Engineer: The target is a dienelactone hydrolase from the Bacillus cereus group, possibly just one domain of it.

Target: MKKKLALVTVHEIYGVNDHMHQVTQHFTSSHIDVFCPNLLQSQHAFHYSDEEKAYHFFMNHIGFDNGKKQIEEFITHLSSSYTHIGLIGFSVGATISWLCSNNPKIDFIIGCYGSRIRDYIHIKPTCATLLIFPEKEASFQYPLSFNRCSNKKILY

Starting binder, a 67-residue minibinder: MELFFIILIFPDEKDRIIVAASSKDKDKRKIKYTDDGKELEIELDSDEFSNDSLDYAEKFVKAVSKN

Predicted complex (target, then binder):
Amino acid sequence: MKKKLALVTVHEIYGVNDHMHQVTQHFTSSHIDVFCPNLLQSQHAFHYSDEEKAYHFFMNHIGFDNGKKQIEEFITHLSSSYTHIGLIGFSVGATISWLCSNNPKIDFIIGCYGSRIRDYIHIKPTCATLLIFPEKEASFQYPLSFNRCSNKKILY
Amino acid sequence: MELFFIILIFPDEKDRIIVAASSKDKDKRKIKYTDDGKELEIELDSDEFSNDSLDYAEKFVKAVSKN
């Protein structure tokens, strides 16, 4: 049972919604099992029109430290069944994935549009890491590459 | 169409950090990096930028999941 990749998706402030179901369908294959733990606990997913409520709930009742802990507990559970485990996170989920990137049970992370990653530039990933940002955030996120420059290349 | 940039970090492969940005110029939409002494190239598809992050993420997953 440890022959497949487990890909753990980390949702946005809204919870497990149609976007996260589409991400699941995109990656699911004969070689990849996809999971999306519900970090909102007992709270049901928010509609996109409820952005302010979703954000307030996440920041006040979940938080990045708790989100990290929930994901790491889920990963520990999966590690008995999978030889390879990766994360892909979106928005707050990208920041949570970044916060988990020094966990030795995680083989890679992908962070999509994690604007708060800039607040955690001290994290030193121990796994292969892909971060994707809007180009307008280049000045905010670029220091991640400078603070880590042993083999840096800049491609434009 | 949304422009974006990426940061690639390969700590298990001598702490390589690669920074690249998408561009409307076809030649500038390619990301080159070194893995195990070999130069690799990934091309972003500009016509699908709103969906390209998942396609690009899929290419990354495929690359790092090779045995």

What is the site like?

Analyst: It is largely hydrophobic. The binder's first strand pairs with the target's backbone from Thr129 to Glu135, its second strand runs along the target's C-terminal end, and its helix lies across target His26, Phe27, Phe90, Phe108 and Ile110. All structures and changes in binding here are computed predictions, not measurements.

Engineer: What happens with the strand edits I9Q, V19F and A20E?

Analyst: They are expected to reduce affinity, and the variant has no reliable placement. Binder Ile9 originally rests against target Trp98, while Val19 and Ala20 meet target Ile154 and Leu155. Polar side chains may suit these greasy neighbors poorly, but no single edit can be blamed.

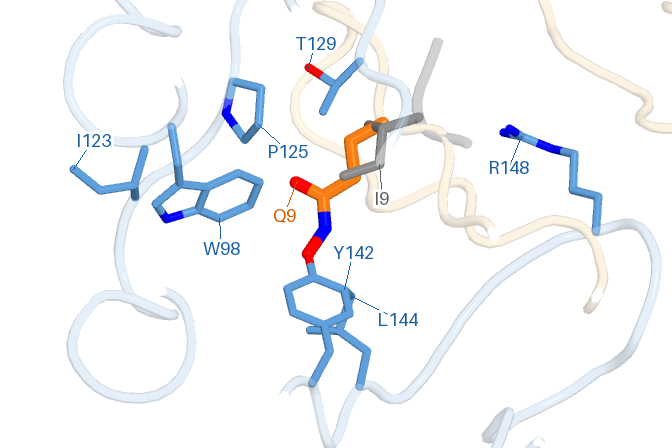
I9Q near target Trp98 and Thr129, with the old side chain gray, the new one orange and target residues blue. Here and below, any dashes link polar atoms that lie close in one sampled model; a bond that most other predictions lack is treated as absent in the text.

Engineer: And P11R in a loop, with A21S in the second strand and S65G in the helix?

Analyst: Computed binding goes down sharply, leaving no trustworthy pose. In the starting design, binder Pro11 nestles against target Pro125, Thr126 and Cys127, Ala21 meets target Tyr156, and Ser65 only grazes the target. Losing proline's rigid ring could matter, as could glycine loosening the helix.

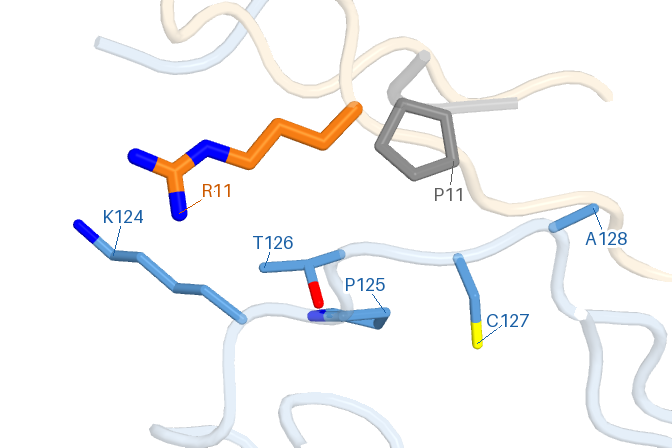
P11R beside target Pro125, Thr126 and Cys127.

Engineer: How do F4W and I17V in the strands fare with L54S in the helix?

Analyst: The modelled interface deteriorates. Binder Trp4 only brushes target Ile132, where phenylalanine sat firmly. Val17 loses a backbone bond to target Lys153 and meets Ser145 and Arg148 instead. Serine at binder position 54 gives up leucine's hold on target His26, Phe27 and Phe90, plausibly leaving that aromatic patch uncovered.

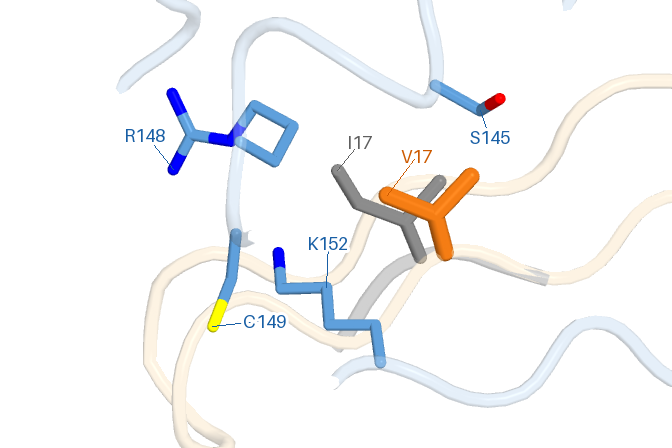
I17V near target Ser145 and Arg148.

Engineer: What about F4L, with D55P and F60W in the helix?

Analyst: This variant is predicted to bind more weakly. Binder Leu4 keeps target Ile132, and Trp60 covers the same patch as phenylalanine, including target Phe108, Ile110 and Leu130. Pro55 loses only a faint touch on target His26, but proline may distort the helix. Some neighboring strand contacts also disappear.

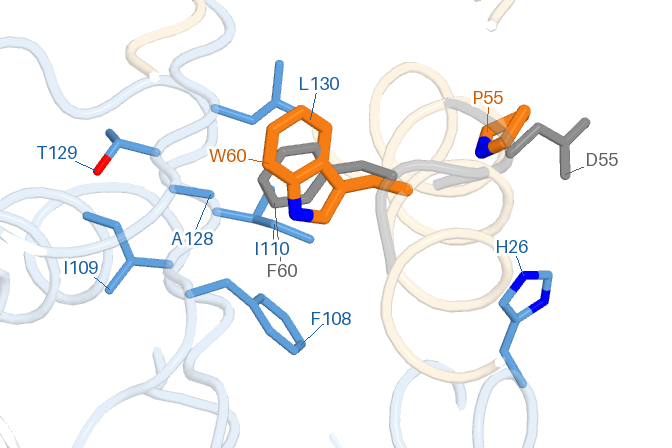
F60W and D55P with target His26, Phe108, Ile110 and Leu130.

Engineer: Next come I6L and A21R in the strands, and N67I at the C-terminus.

Analyst: Computed binding goes up, and this becomes the working design. Binder Leu6 retains target Leu130 and Ile132, and Arg21 retains target Tyr156. Ile67 reaches target Ile32, whereas asparagine had no lasting partner. That added hydrophobic contact is a plausible contributor, though the edits are not separated.

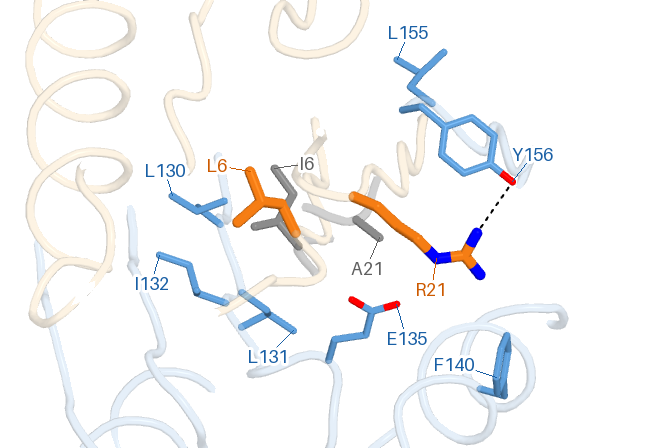
I6L and A21R with target Leu130, Ile132 and Tyr156.

Engineer: What follows from D15S in the second strand, plus L54D and A57Q in the helix?

Analyst: The variant is predicted to bind far more weakly and cannot be placed with confidence. Binder Asp15 only skims target Asn151 beforehand, but Leu54 sits among target Val23, His26, Phe27 and Phe90, and Ala57 against Ile110. Burying a charge and a larger polar group there is probably costly.

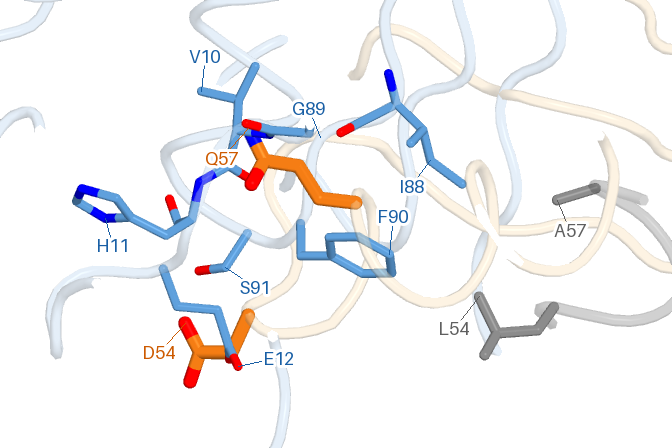
L54D and A57Q, with the variant laid onto the earlier design's pose, shown with target Thr9 to Glu12 and Ile88 to Ser91.

Engineer: Suppose the first strand takes L3F and L6F, together with P11R.

Analyst: The modelled interface deteriorates. Binder Phe3 and Phe6 keep their predecessors' partners, target Glu135 and the Leu130 and Ile132 pair. Arg11 holds only target Thr126, losing Pro125 and Cys127. Both variants with arginine here fall behind, suggesting proline fits better, though each carries other edits.

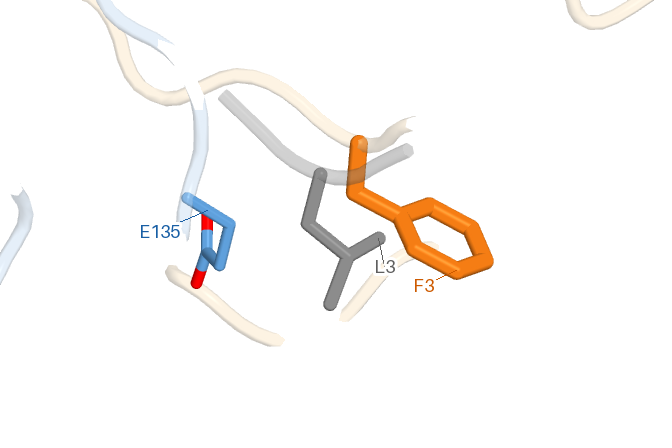
L3F beside target Glu135.

Engineer: How about L3T, Y33F in the third strand, and S53I in the helix?

Analyst: These are expected to enhance affinity, and they join the working design. Binder Thr3 preserves the backbone bond to target Glu135, and position 33 stays off the interface. Ile53 extends serine's contact with target Ile132 to Cys112 and Tyr113. Filling that hydrophobic space may outweigh the few strand contacts lost, but credit belongs to the set.

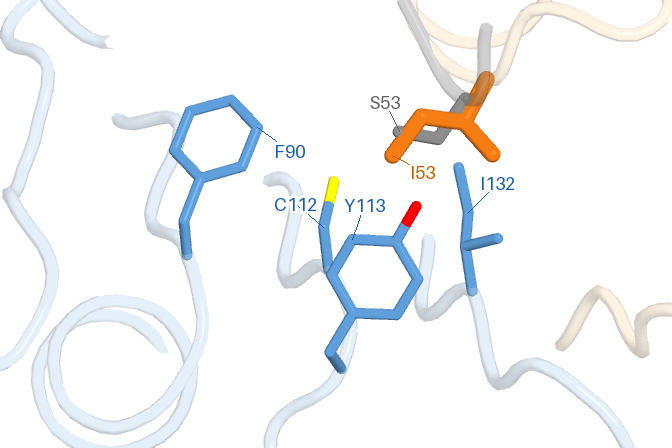
S53I among target Cys112, Tyr113 and Ile132.

Engineer: What does E58W do alone in the helix?

Analyst: Predicted affinity is essentially unchanged, so glutamate stays. Binder Glu58 hydrogen-bonds to target His26, while tryptophan leans on target Phe27 and Ile32. The added hydrophobic contact seems roughly to offset the lost bond.

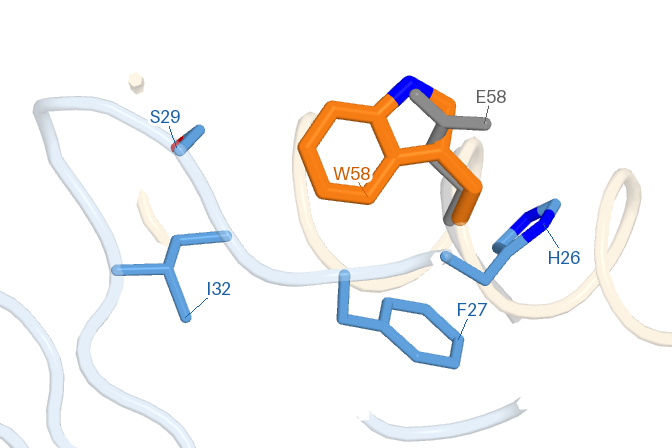
E58W near target His26, Phe27 and Ile32.

Engineer: And P11V, D15Y and S65V together?

Analyst: Computed binding goes down. Binder Val11, like arginine, keeps only target Thr126. Asp15 forms a salt bridge with target Lys124 in the working design, which neutral tyrosine replaces with simple contact. Val65 gains target Leu5, His84 and Phe108, apparently too little to compensate.

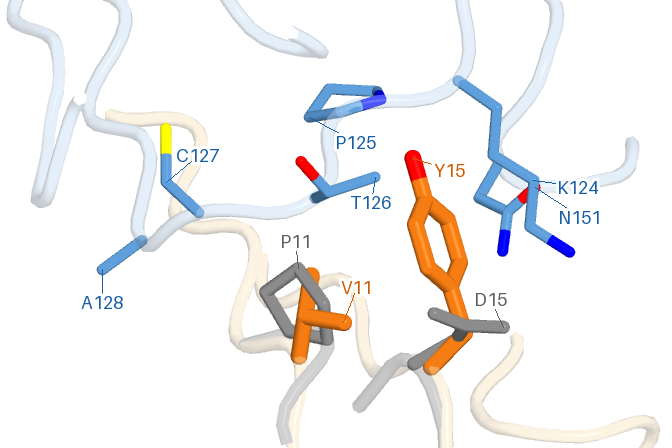
P11V and D15Y with target Lys124, Pro125, Thr126 and Cys127.

Engineer: Where do F5N and V19P in the strands lead, along with I67Q?

Analyst: They lead to weaker predicted binding. Binder Asn5 keeps the backbone pairing with target Phe133 and bonds to Glu135's backbone, but loses phenylalanine's contacts with Phe140 and Tyr142. Pro19 slips away from target Pro143, and Gln67 lets go of target His31 and Ile32. The common thread may be lost nonpolar contact.

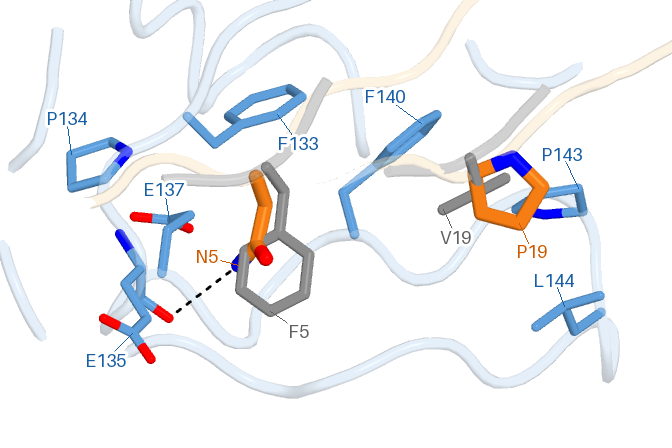
F5N and V19P near target Phe133, Glu135, Phe140 and Pro143.

Engineer: What about A57N by itself?

Analyst: It is expected to reduce affinity. Binder Asn57 keeps alanine's contact with target Ile110 and adds Phe27, yet binder Ile53 loses target Cys112 and Leu54 loses target Phe90. A larger polar side chain probably disturbs the helix's fit, which agrees with the earlier glutamine variant.

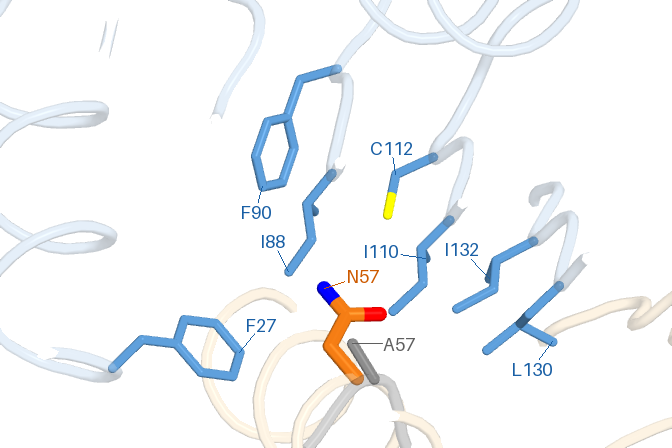
A57N among target Phe27, Phe90 and Ile110.

Engineer: How do F5L, L6P and F33L compare?

Analyst: The modelled interface deteriorates. Binder Leu5 still pairs with target Phe133 but trades Glu135, Phe140 and Tyr142 for Ala138. Pro6 scarcely reaches target Leu130 and Ile132, which leucine covers, and proline lacks the backbone NH that sheets rely on. Binder position 33 remains away from the target.

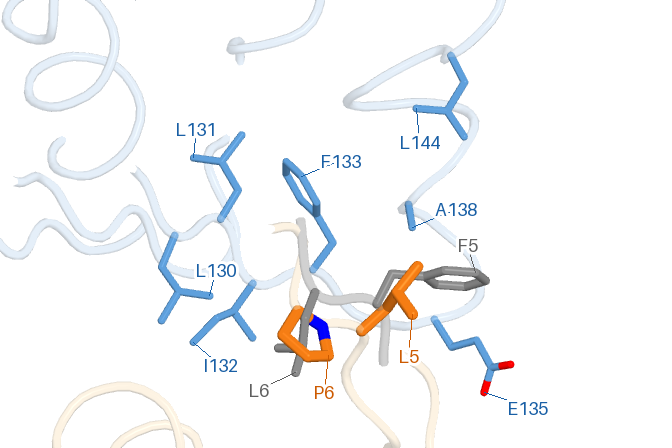
F5L and L6P along target Leu130, Ile132, Phe133 and Ala138.

Engineer: What if I9Q comes with A20V and E58Y?

Analyst: That variant is predicted to bind more weakly. Binder Gln9 keeps target Trp98 and the backbone bond to Thr129, but loses isoleucine's packing against Thr129. Position 20 has no lasting partner either way. Tyr58 exchanges the hydrogen bond to target His26 for contact with His26 and Phe27. The salt bridge from binder Asp15 to target Lys124 also vanishes, so the cause is uncertain.

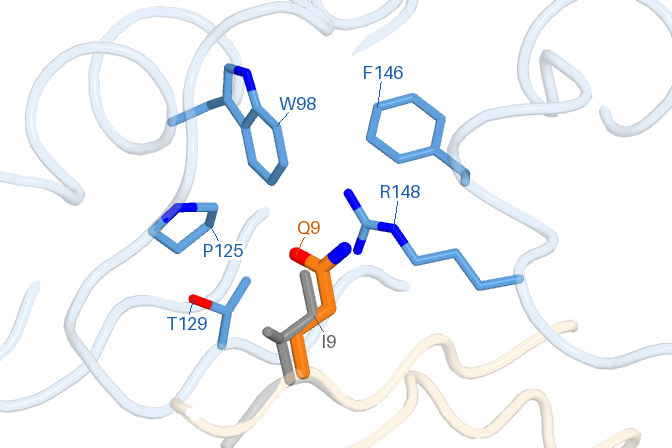
I9Q beside target Trp98 and Thr129.

Engineer: Does I7V alone, in the first strand, change anything?

Analyst: Computed binding stays about level, and isoleucine remains. Binder Val7 keeps the backbone bond to target Leu131 while losing contact with Phe133 and Phe146. Strand pairing seems to matter more here than the extra methyl group.

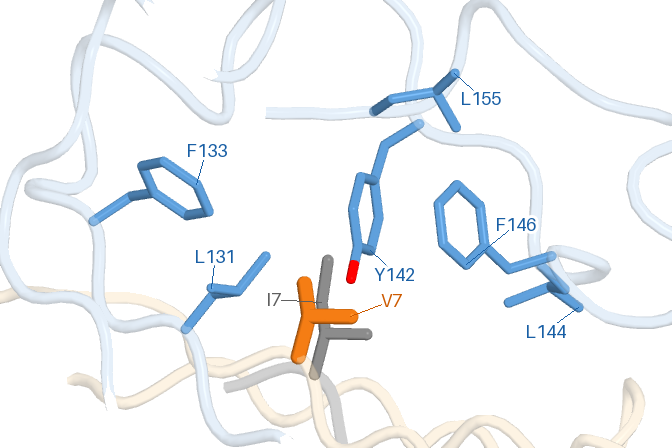
I7V near target Leu131, Phe133 and Phe146.

Engineer: And S50M in the helix?

Analyst: The modelled interface improves, so the working design takes Met50. Serine has no persistent partner, whereas methionine reaches target His19 and Tyr113. Its long, flexible side chain probably fits well against those rings, even though binder Ile53 gives up target Cys112 and Tyr113. Binder Tyr56 also gains target Leu130.

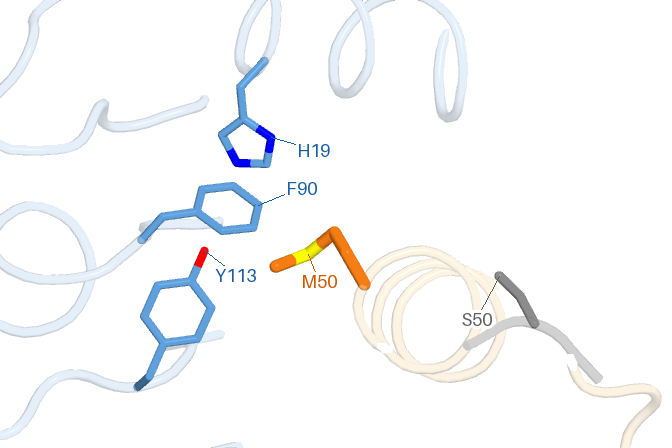
S50M near target His19, Phe90 and Tyr113, with the old binder laid onto the new pose.

Engineer: What comes of R21N, D55Y and F60W?

Analyst: Computed binding drops steeply. Binder Arg21 has a salt bridge to target Glu135 in the working design, and asparagine loses it. Tyr55 forfeits aspartate's faint touch on target His26. Trp60 keeps most of phenylalanine's partners but loses target Phe108. Both tryptophan variants fall behind, hinting that it is too bulky, though neither isolates it.

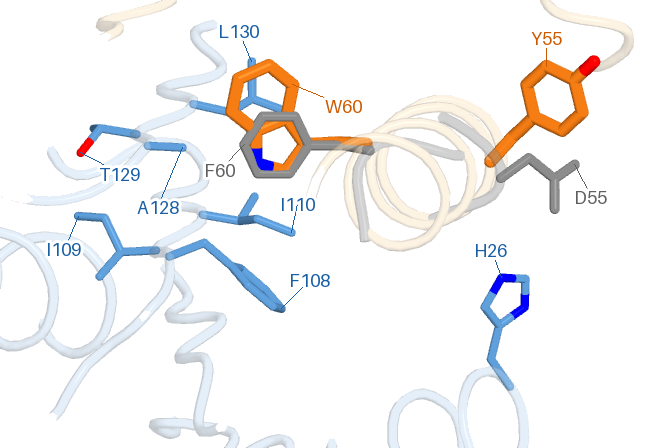
F60W and D55Y with target His26, Phe108, Ile110 and Leu130.

Engineer: Which design comes out best overall?

Analyst: The one carrying L3T, I6L, A21R, Y33F, S50M, S53I and N67I. It is predicted to bind far more tightly than the start, with a confidently modelled interface.

Final binder: METFFLILIFPDEKDRIIVARSSKDKDKRKIKFTDDGKELEIELDSDEFMNDILDYAEKFVKAVSKI

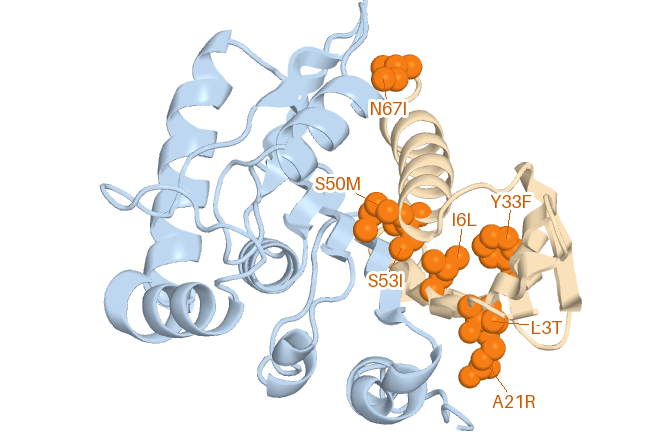
The whole final complex, with the target pale blue, the binder pale orange and side chains that differ from the start as orange spheres.

Engineer: So what does this target want from a binder?

Analyst: The predictions favor a paired strand beside a hydrophobic helix face. Binder positions 3, 5, 7 and 9 make backbone bonds to target Glu135, Phe133, Leu131 and Thr129. Nonpolar Phe5, Leu6 and Ile9 suit this strand, valine is tolerated at 7, and Pro11 fits the target's loop.

On the binder's helix, they favor Met50 against target His19 and Tyr113, Ile53 on Ile132, Leu54 among His26, Phe27 and Phe90, a small Ala57 at Ile110, and Phe60 over Phe108 and Leu130. Position 58 accepts glutamate or tryptophan. At the edges, binder Ile67 covers target Ile32, while Asp15 and Arg21 complement target Lys124 and Glu135.

They argue against polar side chains at binder positions 9, 54 and 57, proline within the strands or helix, tryptophan at 60, and giving up Pro11 or the salt bridges. Of the individual preferences, only those at 7, 50, 57 and 58 rest on single edits; the others are inferred from combinations.